The starting design was a 70-residue helical minibinder against a protease from Pseudonocardiaceae, whose sequence here may represent a single domain. It rested its first and fourth helices on a target surface made of loops, a strand and a short helix. All structures and binding outcomes described here were predicted by computation, and none was measured.

Target sequence: MRNRLLGLALAAGGTLLLVGATPANAASEPATESNPSASALVLTSNPGEEVSPFARSVALTCQPAGGTHPEPVFACNELASVDGDINKLDVRTDQACTFIYAPVTVTATGVWDGRKVEYKETFPNDCVLTSYTGHVFRF

Starting binder sequence: GAFERVKEFLRKKYGLTPDLDPADLEAIRLAFDGSDEEAEEAAEKVEDEDMRGFVEYMRRNREKIIAKAQ

In silico complex, binder last:
């Protein structure tokens, strides 16, 4: 793997001798260099109080909304309302939950509007998780 | 203390109600306001296993819950 990434050396592959590649290649390589506000997160969820290697995982992209998340438009809109600060999500204000203890741990890692996101939280049950985070971790 | 600051938030997000068993309410209060010893002792008096787990969860996550209530 890393050997391929000498790889980045691909670039070393600027071998595109043909160079038709010249600047065109340059223009095509890193599309994201000056880029707009793309957001991409990997979201995980698993039962229990600790992150698990068997967690369910989805990709969420925003602007445009997409990825493997089942409801990316709702999730992106909810994240946008707090400018990607997941700790500030407080989506449902009229939902009363119970004191059933069935903990769930969620994580989010990636980028929101150019800013790094690294988030982990354990909630005491799915109701409380949903009351805070809405659709974001509903997968 | 901290419990009074988060009390309304606990009603909204966690279902805190005035008709909880007094031992449960005291354990929740001490999860926010008590020392480690006080919180542990109060949690042991909670009879319901789900409620006890929840109280212990609140103690472990005290700082995060307080921050969210701000």
């Amino acid at each position: 793997m890393r050997n391929r990434l000498l790889g980045l050396a691909l670039a070393a592959g600027g071998t595109l001798l043909l160079v038709g590649a010249t600047p065109a290649n340059a223009a095509s390589e890193p599309a994201t260099e000056s880029n707009p506000s793309a957001s991409a997160l990997v979201l995980t969820s698993n039962p229990g109080e600790e992150v698990s290697p068997f967690a369910r995982s989805v990709a969420l992209t925003c602007q445009p909304a997409g990825g493997t998340h089942p409801e990316p438009v709702f999730a992106c809109n909810e994240l946008a309302s707090v400018d990607g600060d997941i700790n500030k999500l407080d989506v449902r204000t009229d939902q009363a939950c119970t004191f059933i203890y069935a903990p769930v741990t969620v994580t989010a890692t990636g980028v929101w509007d150019g800013r790094k996101v690294e988030y982990k939280e354990t909630f005491p049950n799915d109701c409380v998780l949903t009351s805070y985070t809405g659709h974001v971790f509903r997968f | 203390g901290a419990f009074e600051r988060v009390k309304e938030f606990l009603r909204k997000k966690y279902g805190l109600t005035p008709d909880l068993d007094p031992a449960d309410l005291e354990a929740i209060r001490l999860a926010f306001d008590g020392s480690d010893e006080e919180a542990e002792e109060a949690a042991e008096k909670v009879e319901d296993e789900d409620m006890r787990g929840f109280v212990e969860y609140m103690r472990r996550n005290r700082e995060k819950i307080i921050a969210k209530a701000q």

On binder helix 1, Phe9, Lys13 and Tyr14 gathered around target Tyr132, while Lys12 and Lys13 paired with target Asp90. The binder's Leu20, in a loop, joined Met51 and Phe54 of helix 4 around target Phe99. Farther along that helix, Tyr57 lay between target Tyr101 and Pro124, and Arg60 and Lys68 formed salt bridges to target Glu49 and Glu121, respectively. Each variant was built from and compared with the reference, meaning the best design so far.

The mutation K13M replaced a helix 1 lysine that paired with target Asp90, hydrogen-bonded to the backbone of Arg92 and Ser131, and lay against Ser131 and Tyr132. Predicted binding was weaker. Methionine kept the packing and made a backbone hydrogen bond with target Cys97, but the lysine's polar contacts were gone. The charged tip therefore seemed to supply something that an uncharged chain of similar length could not.

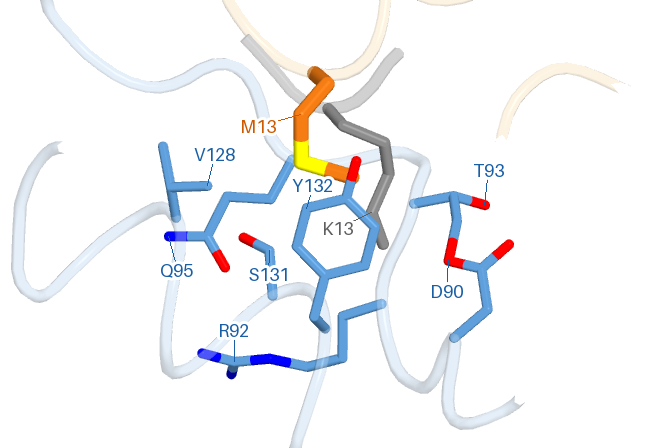
K13M near target Asp90, Arg92, Ser131 and Tyr132, with the old side chain in gray, the new one in orange and target residues in blue. Only one of the repeated predictions is pictured each time, with dashes for its possible hydrogen bonds; the description keeps to bonds found in a majority of the models.

K12E+K13L changed both binder lysines facing target Asp90, of which Lys12 also touched target Thr93. This variant was predicted to bind more weakly. Binder Glu12 only grazed the target loop, Leu13 met target Tyr132 and the Cys97 backbone, and binder Tyr14 lost its hydrogen bond to Tyr132. Removing positive charge beside an aspartate was the likely cost, although the shares of the two mutations could not be separated.

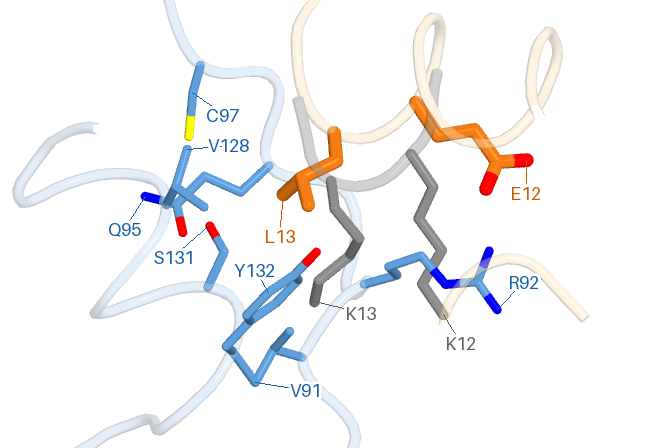
K12E+K13L with target Arg92, Gln95, Cys97 and Tyr132.

D33E+E56K altered binder residues in helices 2 and 4 that had no lasting contact with the target. Predicted binding was essentially unchanged, and the starting design remained the reference. Neither new side chain engaged the target, which probably explained the tolerance. Binder Leu16 and Met58 came against target Phe99 without evident benefit.

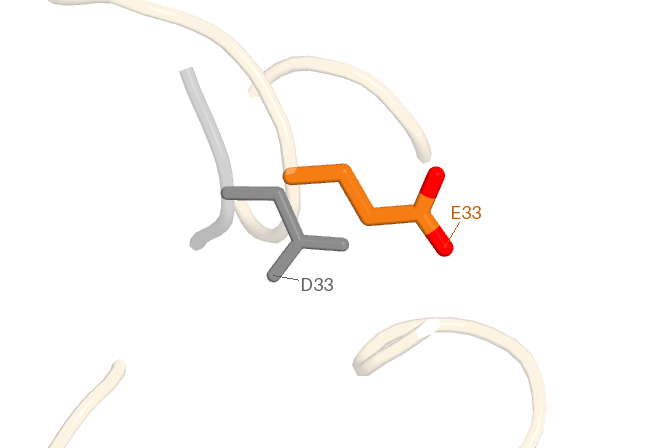
D33E on the binder, with no target residue close enough to draw.

In L20W+F54S, both original residues leaned on target Phe99, and the helix 4 phenylalanine also met target Pro124. Predicted binding fell sharply. The binder could no longer be placed reliably, so there were no new contacts to interpret. Serine may have left a hole in the hydrophobic patch, tryptophan may have crowded it, or both.

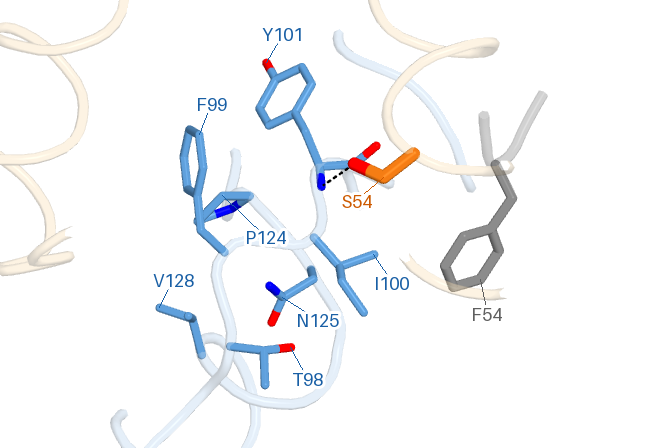
F54S with target Phe99, Ile100, Tyr101 and Pro124.

Y14D exchanged a helix 1 tyrosine that covered target Pro124, Val128 and Tyr132 and hydrogen-bonded to the last of these. The result was weaker predicted binding. Aspartate touched only target Phe99. A short, charged side chain is costly to remove from water, and it was probably a poor substitute for a ring over this largely nonpolar surface.

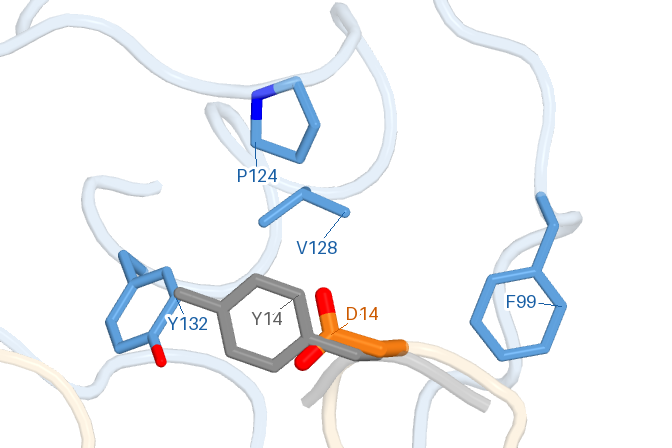
Y14D with target Phe99, Pro124, Val128 and Tyr132.

Y57L replaced the helix 4 tyrosine that nestled against target Tyr101, Thr122, Phe123 and Pro124 and hydrogen-bonded to the Thr122 backbone. Binding was predicted to be much weaker, and no dependable arrangement of the complex emerged. Leucine is hydrophobic but has neither a flat ring nor a hydroxyl, so the site appeared to need one or both of those features.

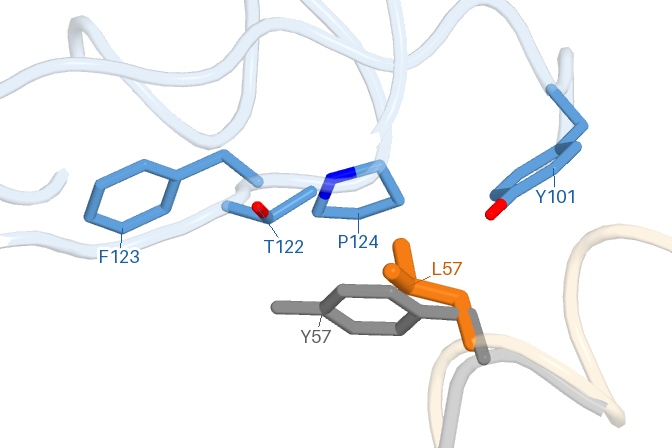
Y57L laid onto the reference's pose, with target Tyr101, Thr122, Phe123 and Pro124.

M51Y+E56K combined two helix 4 mutations, at a methionine resting on target Phe99 and a glutamate with no regular target partner. Predicted binding was stronger, and this variant became the reference. Tyr51 itself only brushed Phe99, but binder Leu16, Phe54 and Lys64 gained contacts with target Phe99, Tyr101 and Glu121, respectively, the last a salt bridge. Binder Phe9 and Asp50 lost contacts. A small shift in how the binder sat may have been responsible, but neither mutation could be credited alone.

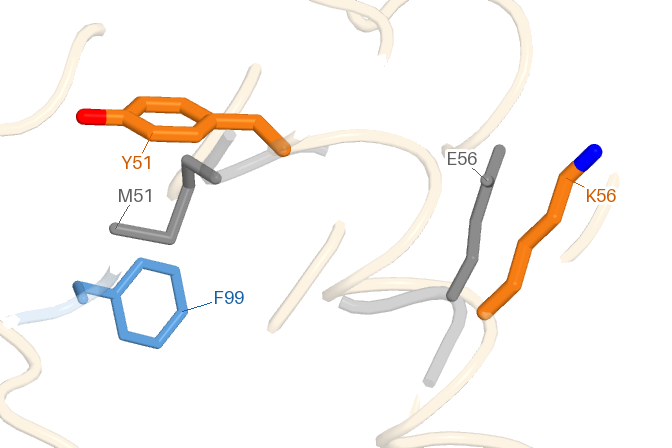
M51Y+E56K with target Phe99.

R5L+K13L, made on that new reference, put leucines on helix 1 in place of an arginine without steady target contact and the lysine paired with target Asp90. Predicted binding weakened greatly. Leu13 touched target Tyr132 and the Cys97 backbone but could form no salt bridge, and binder Tyr14 lost its hold on target Pro124 and Tyr132. This again suggested a need for charge at position 13, though R5L may have added to the loss.

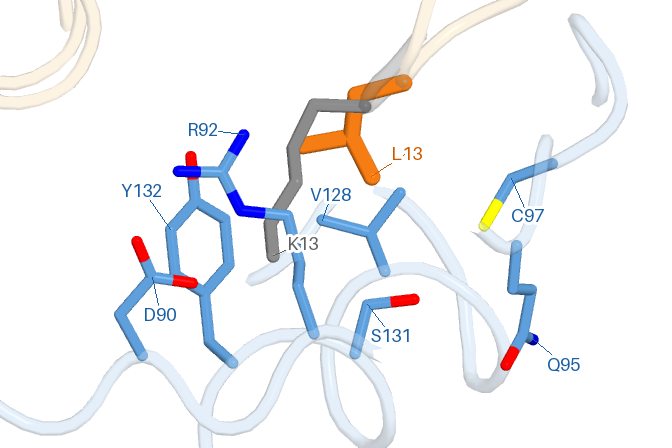
K13L with target Asp90, Arg92, Cys97 and Tyr132.

G15F+K68W changed the loop glycine that skimmed target Cys97, Thr98 and Phe99, along with a helix 4 lysine that contacted target Tyr132 and the Asn87 backbone. The variant had far weaker predicted binding. Phe15 reached target Ala96, and Trp68 kept the lysine's contacts while adding target Phe123, but binder Tyr14 no longer lay against Tyr132. The added contacts did not explain the decline; strain from replacing the glycine was one possibility.

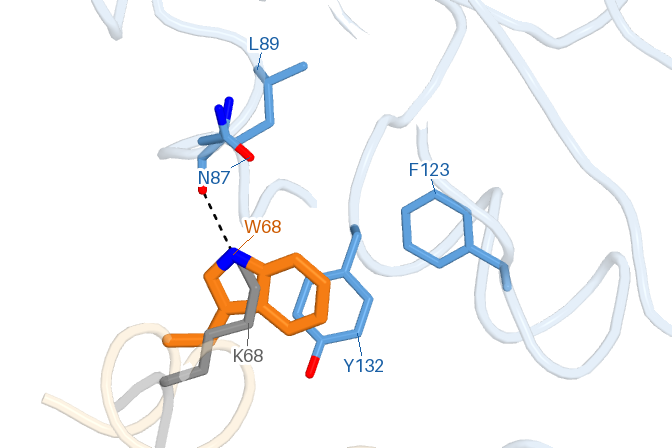
K68W with target Asn87, Leu89, Phe123 and Tyr132.

G53K gave a side chain to a helix 4 position that had scarcely reached target Tyr101. Predicted binding strengthened, and the mutation was carried forward alongside M51Y+E56K. Lys53 lay against Tyr101, binder Phe9 returned to target Tyr132, and binder Tyr14 traded its hydrogen bond with Tyr132 for a backbone one with target Phe99. The lysine's long hydrocarbon stem probably helped cover the Tyr101 ring, and replacing a flexible glycine may also have steadied the helix.

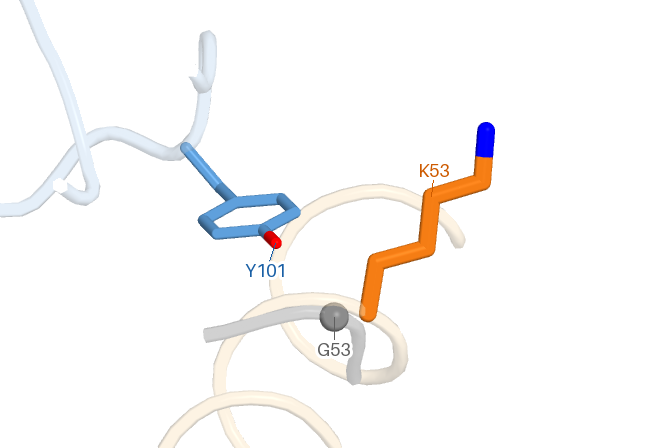
G53K with target Tyr101.

D50F+Y57L replaced a helix 4 aspartate at the edge of target Tyr101 and the tyrosine bonded to the target's Thr122 backbone. Predicted binding was far weaker, with no trustworthy placement of the binder. Since Y57L alone had done the same to the starting design, losing the tyrosine was the likely cause, and the other changes did not compensate.

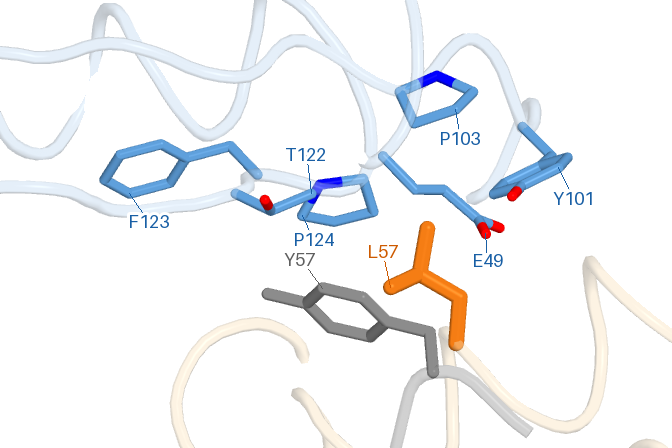
Y57L with target Tyr101, Thr122, Phe123 and Pro124.

K13R+R60K swapped the basic residues that formed salt bridges to target Asp90 and Glu49, respectively. The prediction was for weaker binding. Arg13 kept the bridge to Asp90 and the hydrogen bond to target Ser131, whereas Lys60 hardly reached Glu49. Binder Phe9 and Lys64 also lost contacts. The shorter reach of lysine at position 60 was a plausible cause, although the bulkier arginine at 13 could have contributed.

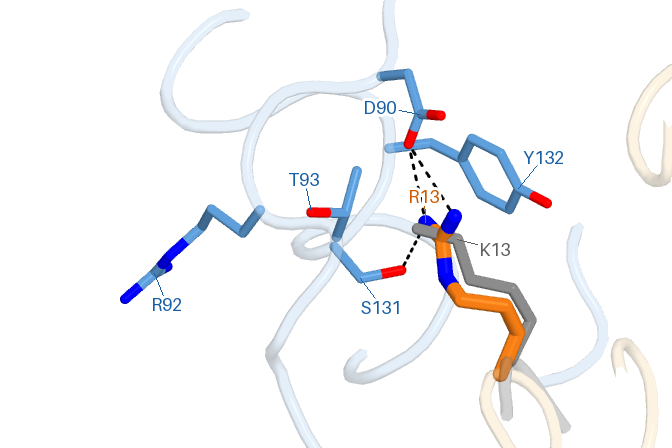
K13R with target Asp90, Thr93, Ser131 and Tyr132.

Y51M restored the original methionine where the reference's tyrosine now rested on target Phe99. Predicted binding held level, so the reference kept Tyr51. Methionine lay on the same ring, while binder Leu16 lost it and binder Tyr14 regained its contacts with target Tyr132. Either large side chain seemed adequate at position 51 in this background.

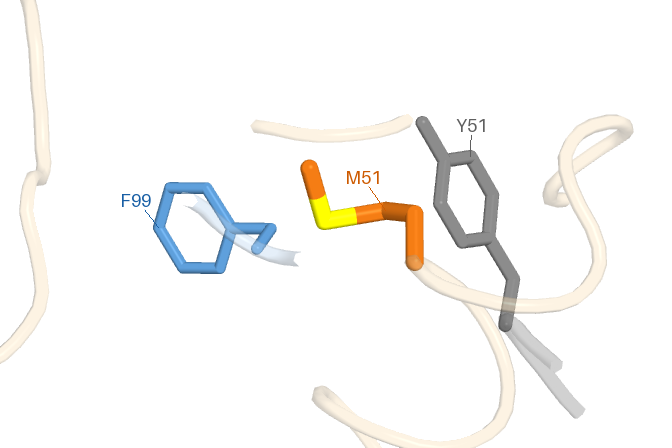
Y51M with target Phe99.

K53R exchanged the helix 4 lysine lying along target Tyr101 for arginine. There was no appreciable change in predicted binding, and the lysine stayed. Arginine made the same contact and altered no others, consistent with a position that accepted either long, basic side chain.

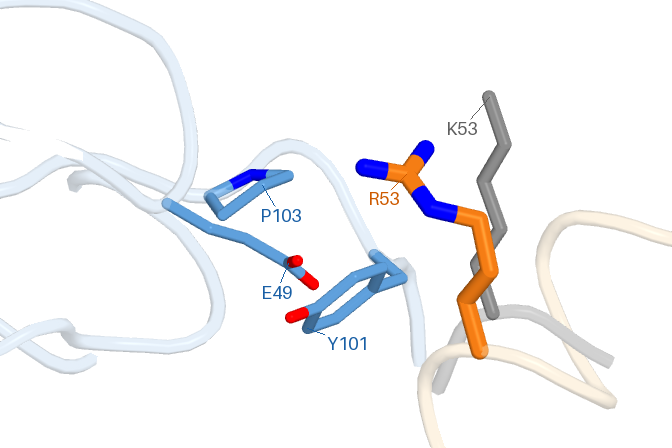
K53R with target Glu49, Tyr101 and Pro103.

G15A added a methyl group to the glycine just after helix 1, which lightly touched target Cys97 through Phe99. Predicted binding dropped steeply. Ala15 formed a backbone hydrogen bond with Cys97, but binder Tyr14 lost its backbone bond to Phe99 and its contact with target Pro124, and binder Leu16 left Phe99. So large an effect from so small a group suggested that the loop needed a backbone shape or close approach that glycine allows.

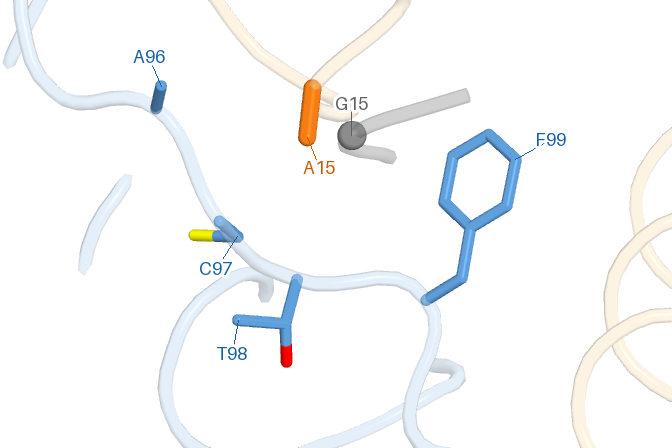
G15A with target Ala96, Cys97, Thr98 and Phe99.

K12S+D50Y changed two binder residues that, in this reference, only brushed target Gln95 and Tyr101, respectively. Predicted binding came out weaker. The new side chains made the same glancing contacts, while binder Tyr14 switched its hydrogen bonding from target Phe99 to Tyr132 and binder Lys64 left target Glu121. Contacts at the mutated sites offered no clear explanation.

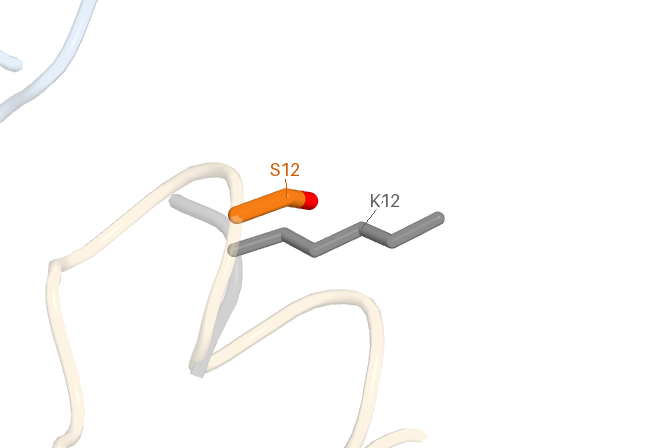
K12S on the binder, with no target residue near enough to be shown.

G15V placed a branched side chain at the binder's loop glycine, beside target Cys97 through Phe99. Much weaker binding was predicted. Valine pressed against target Ala96 and Cys97 and bonded to the Cys97 backbone, yet binder Tyr14 again lost its contacts with target Phe99 and Pro124. Every variant that replaced Gly15 had fared badly whatever the size of the side chain, which pointed to a need for glycine itself.

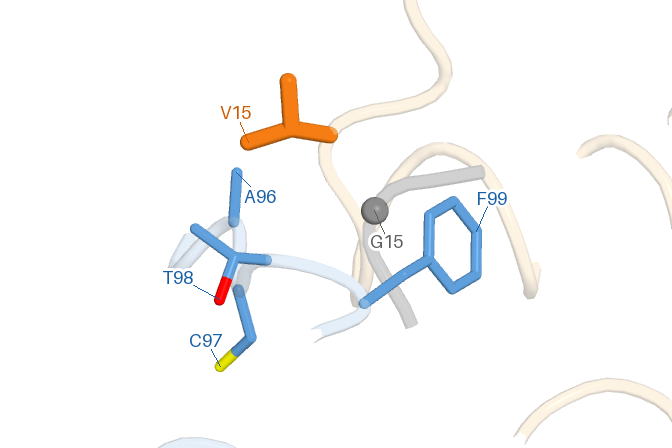
G15V with target Ala96, Cys97, Thr98 and Phe99.

F9H+K12E altered the helix 1 phenylalanine against target Tyr132 and the lysine that grazed target Gln95. Predicted binding stayed about the same, and neither mutation was kept. His9 preserved the ring contact and added a hydrogen bond to Tyr132, while Glu12 had no persistent partner. Tolerance of a reversed charge here suggested that Lys12 mattered less than its neighbor Lys13.

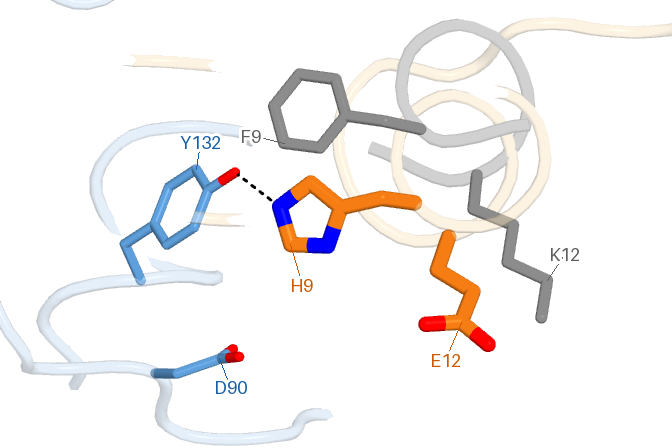
F9H+K12E with target Asp90 and Tyr132.

L16V+Y51M changed a loop leucine and a helix 4 tyrosine that both lay against target Phe99. Predicted binding was stronger, making this variant the reference. Val16 and Met51 both stayed on Phe99. Binder Lys12 regained target Thr93, and binder Lys13 regained its packing and backbone hydrogen bond with target Ser131, while binder Tyr14, Ile28 and Phe54 gave up contacts with target Phe99 or Ile100. Because Y51M alone had been neutral on the same reference, the gain pointed to L16V, alone or in concert with methionine. The shorter valine may have let helix 1 settle more favorably.

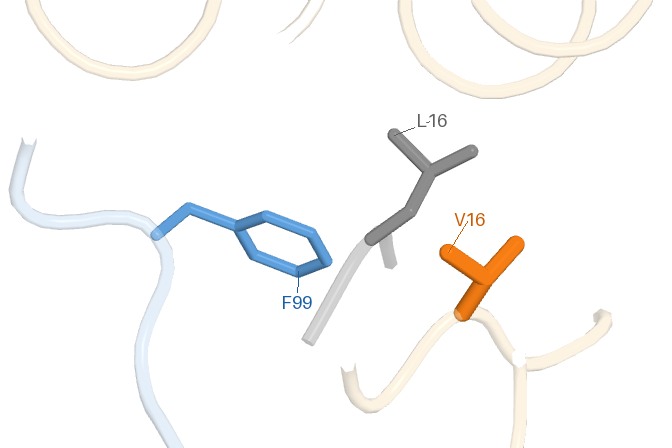
L16V with target Phe99.

That variant was the best design overall, differing from the start by L16V+G53K+E56K, with position 51 back at methionine. Its predicted binding was far stronger than that of the starting design, and its interface was modelled with confidence.

Final binder sequence: GAFERVKEFLRKKYGVTPDLDPADLEAIRLAFDGSDEEAEEAAEKVEDEDMRKFVKYMRRNREKIIAKAQ

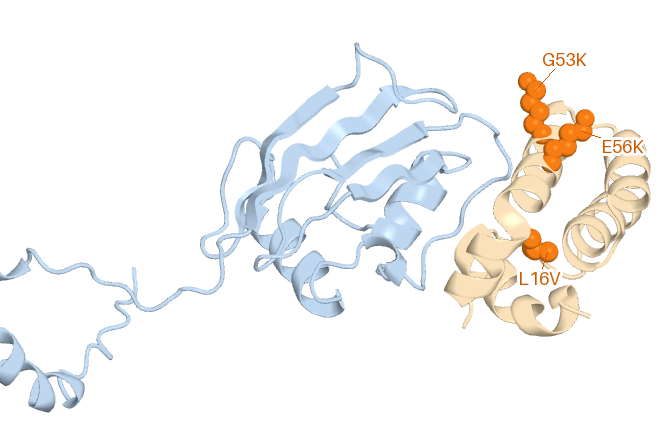
The whole final complex, with the target in pale blue, the binder in pale orange and the side chains of L16V+G53K+E56K as orange spheres.

Taken together, the predictions favored a binder that covered the target's Phe99, Tyr101, Pro124 and Tyr132 and made salt bridges around that patch. On binder helix 4, they favored tyrosine at 57, with its hydrogen bond to the target backbone, and a long lysine or arginine at 53. Target Phe99 was best served by binder Val16 and Met51, together with Leu20 and Phe54, which were tested only as a pair. Tyrosine at 51 did as well as methionine when position 16 was leucine. On binder helix 1, the preferences were tyrosine at 14 and lysine at 13 facing target Asp90, followed by glycine at 15 in the loop. Binder Arg60 opposite target Glu49 also appeared worth keeping, on less direct evidence, while positions 9, 12, 33 and 56 tolerated some change.

The predictions disfavored an uncharged residue at binder position 13, aspartate at 14, leucine at 57 and every side chain tried at 15, even when it added contacts with the target.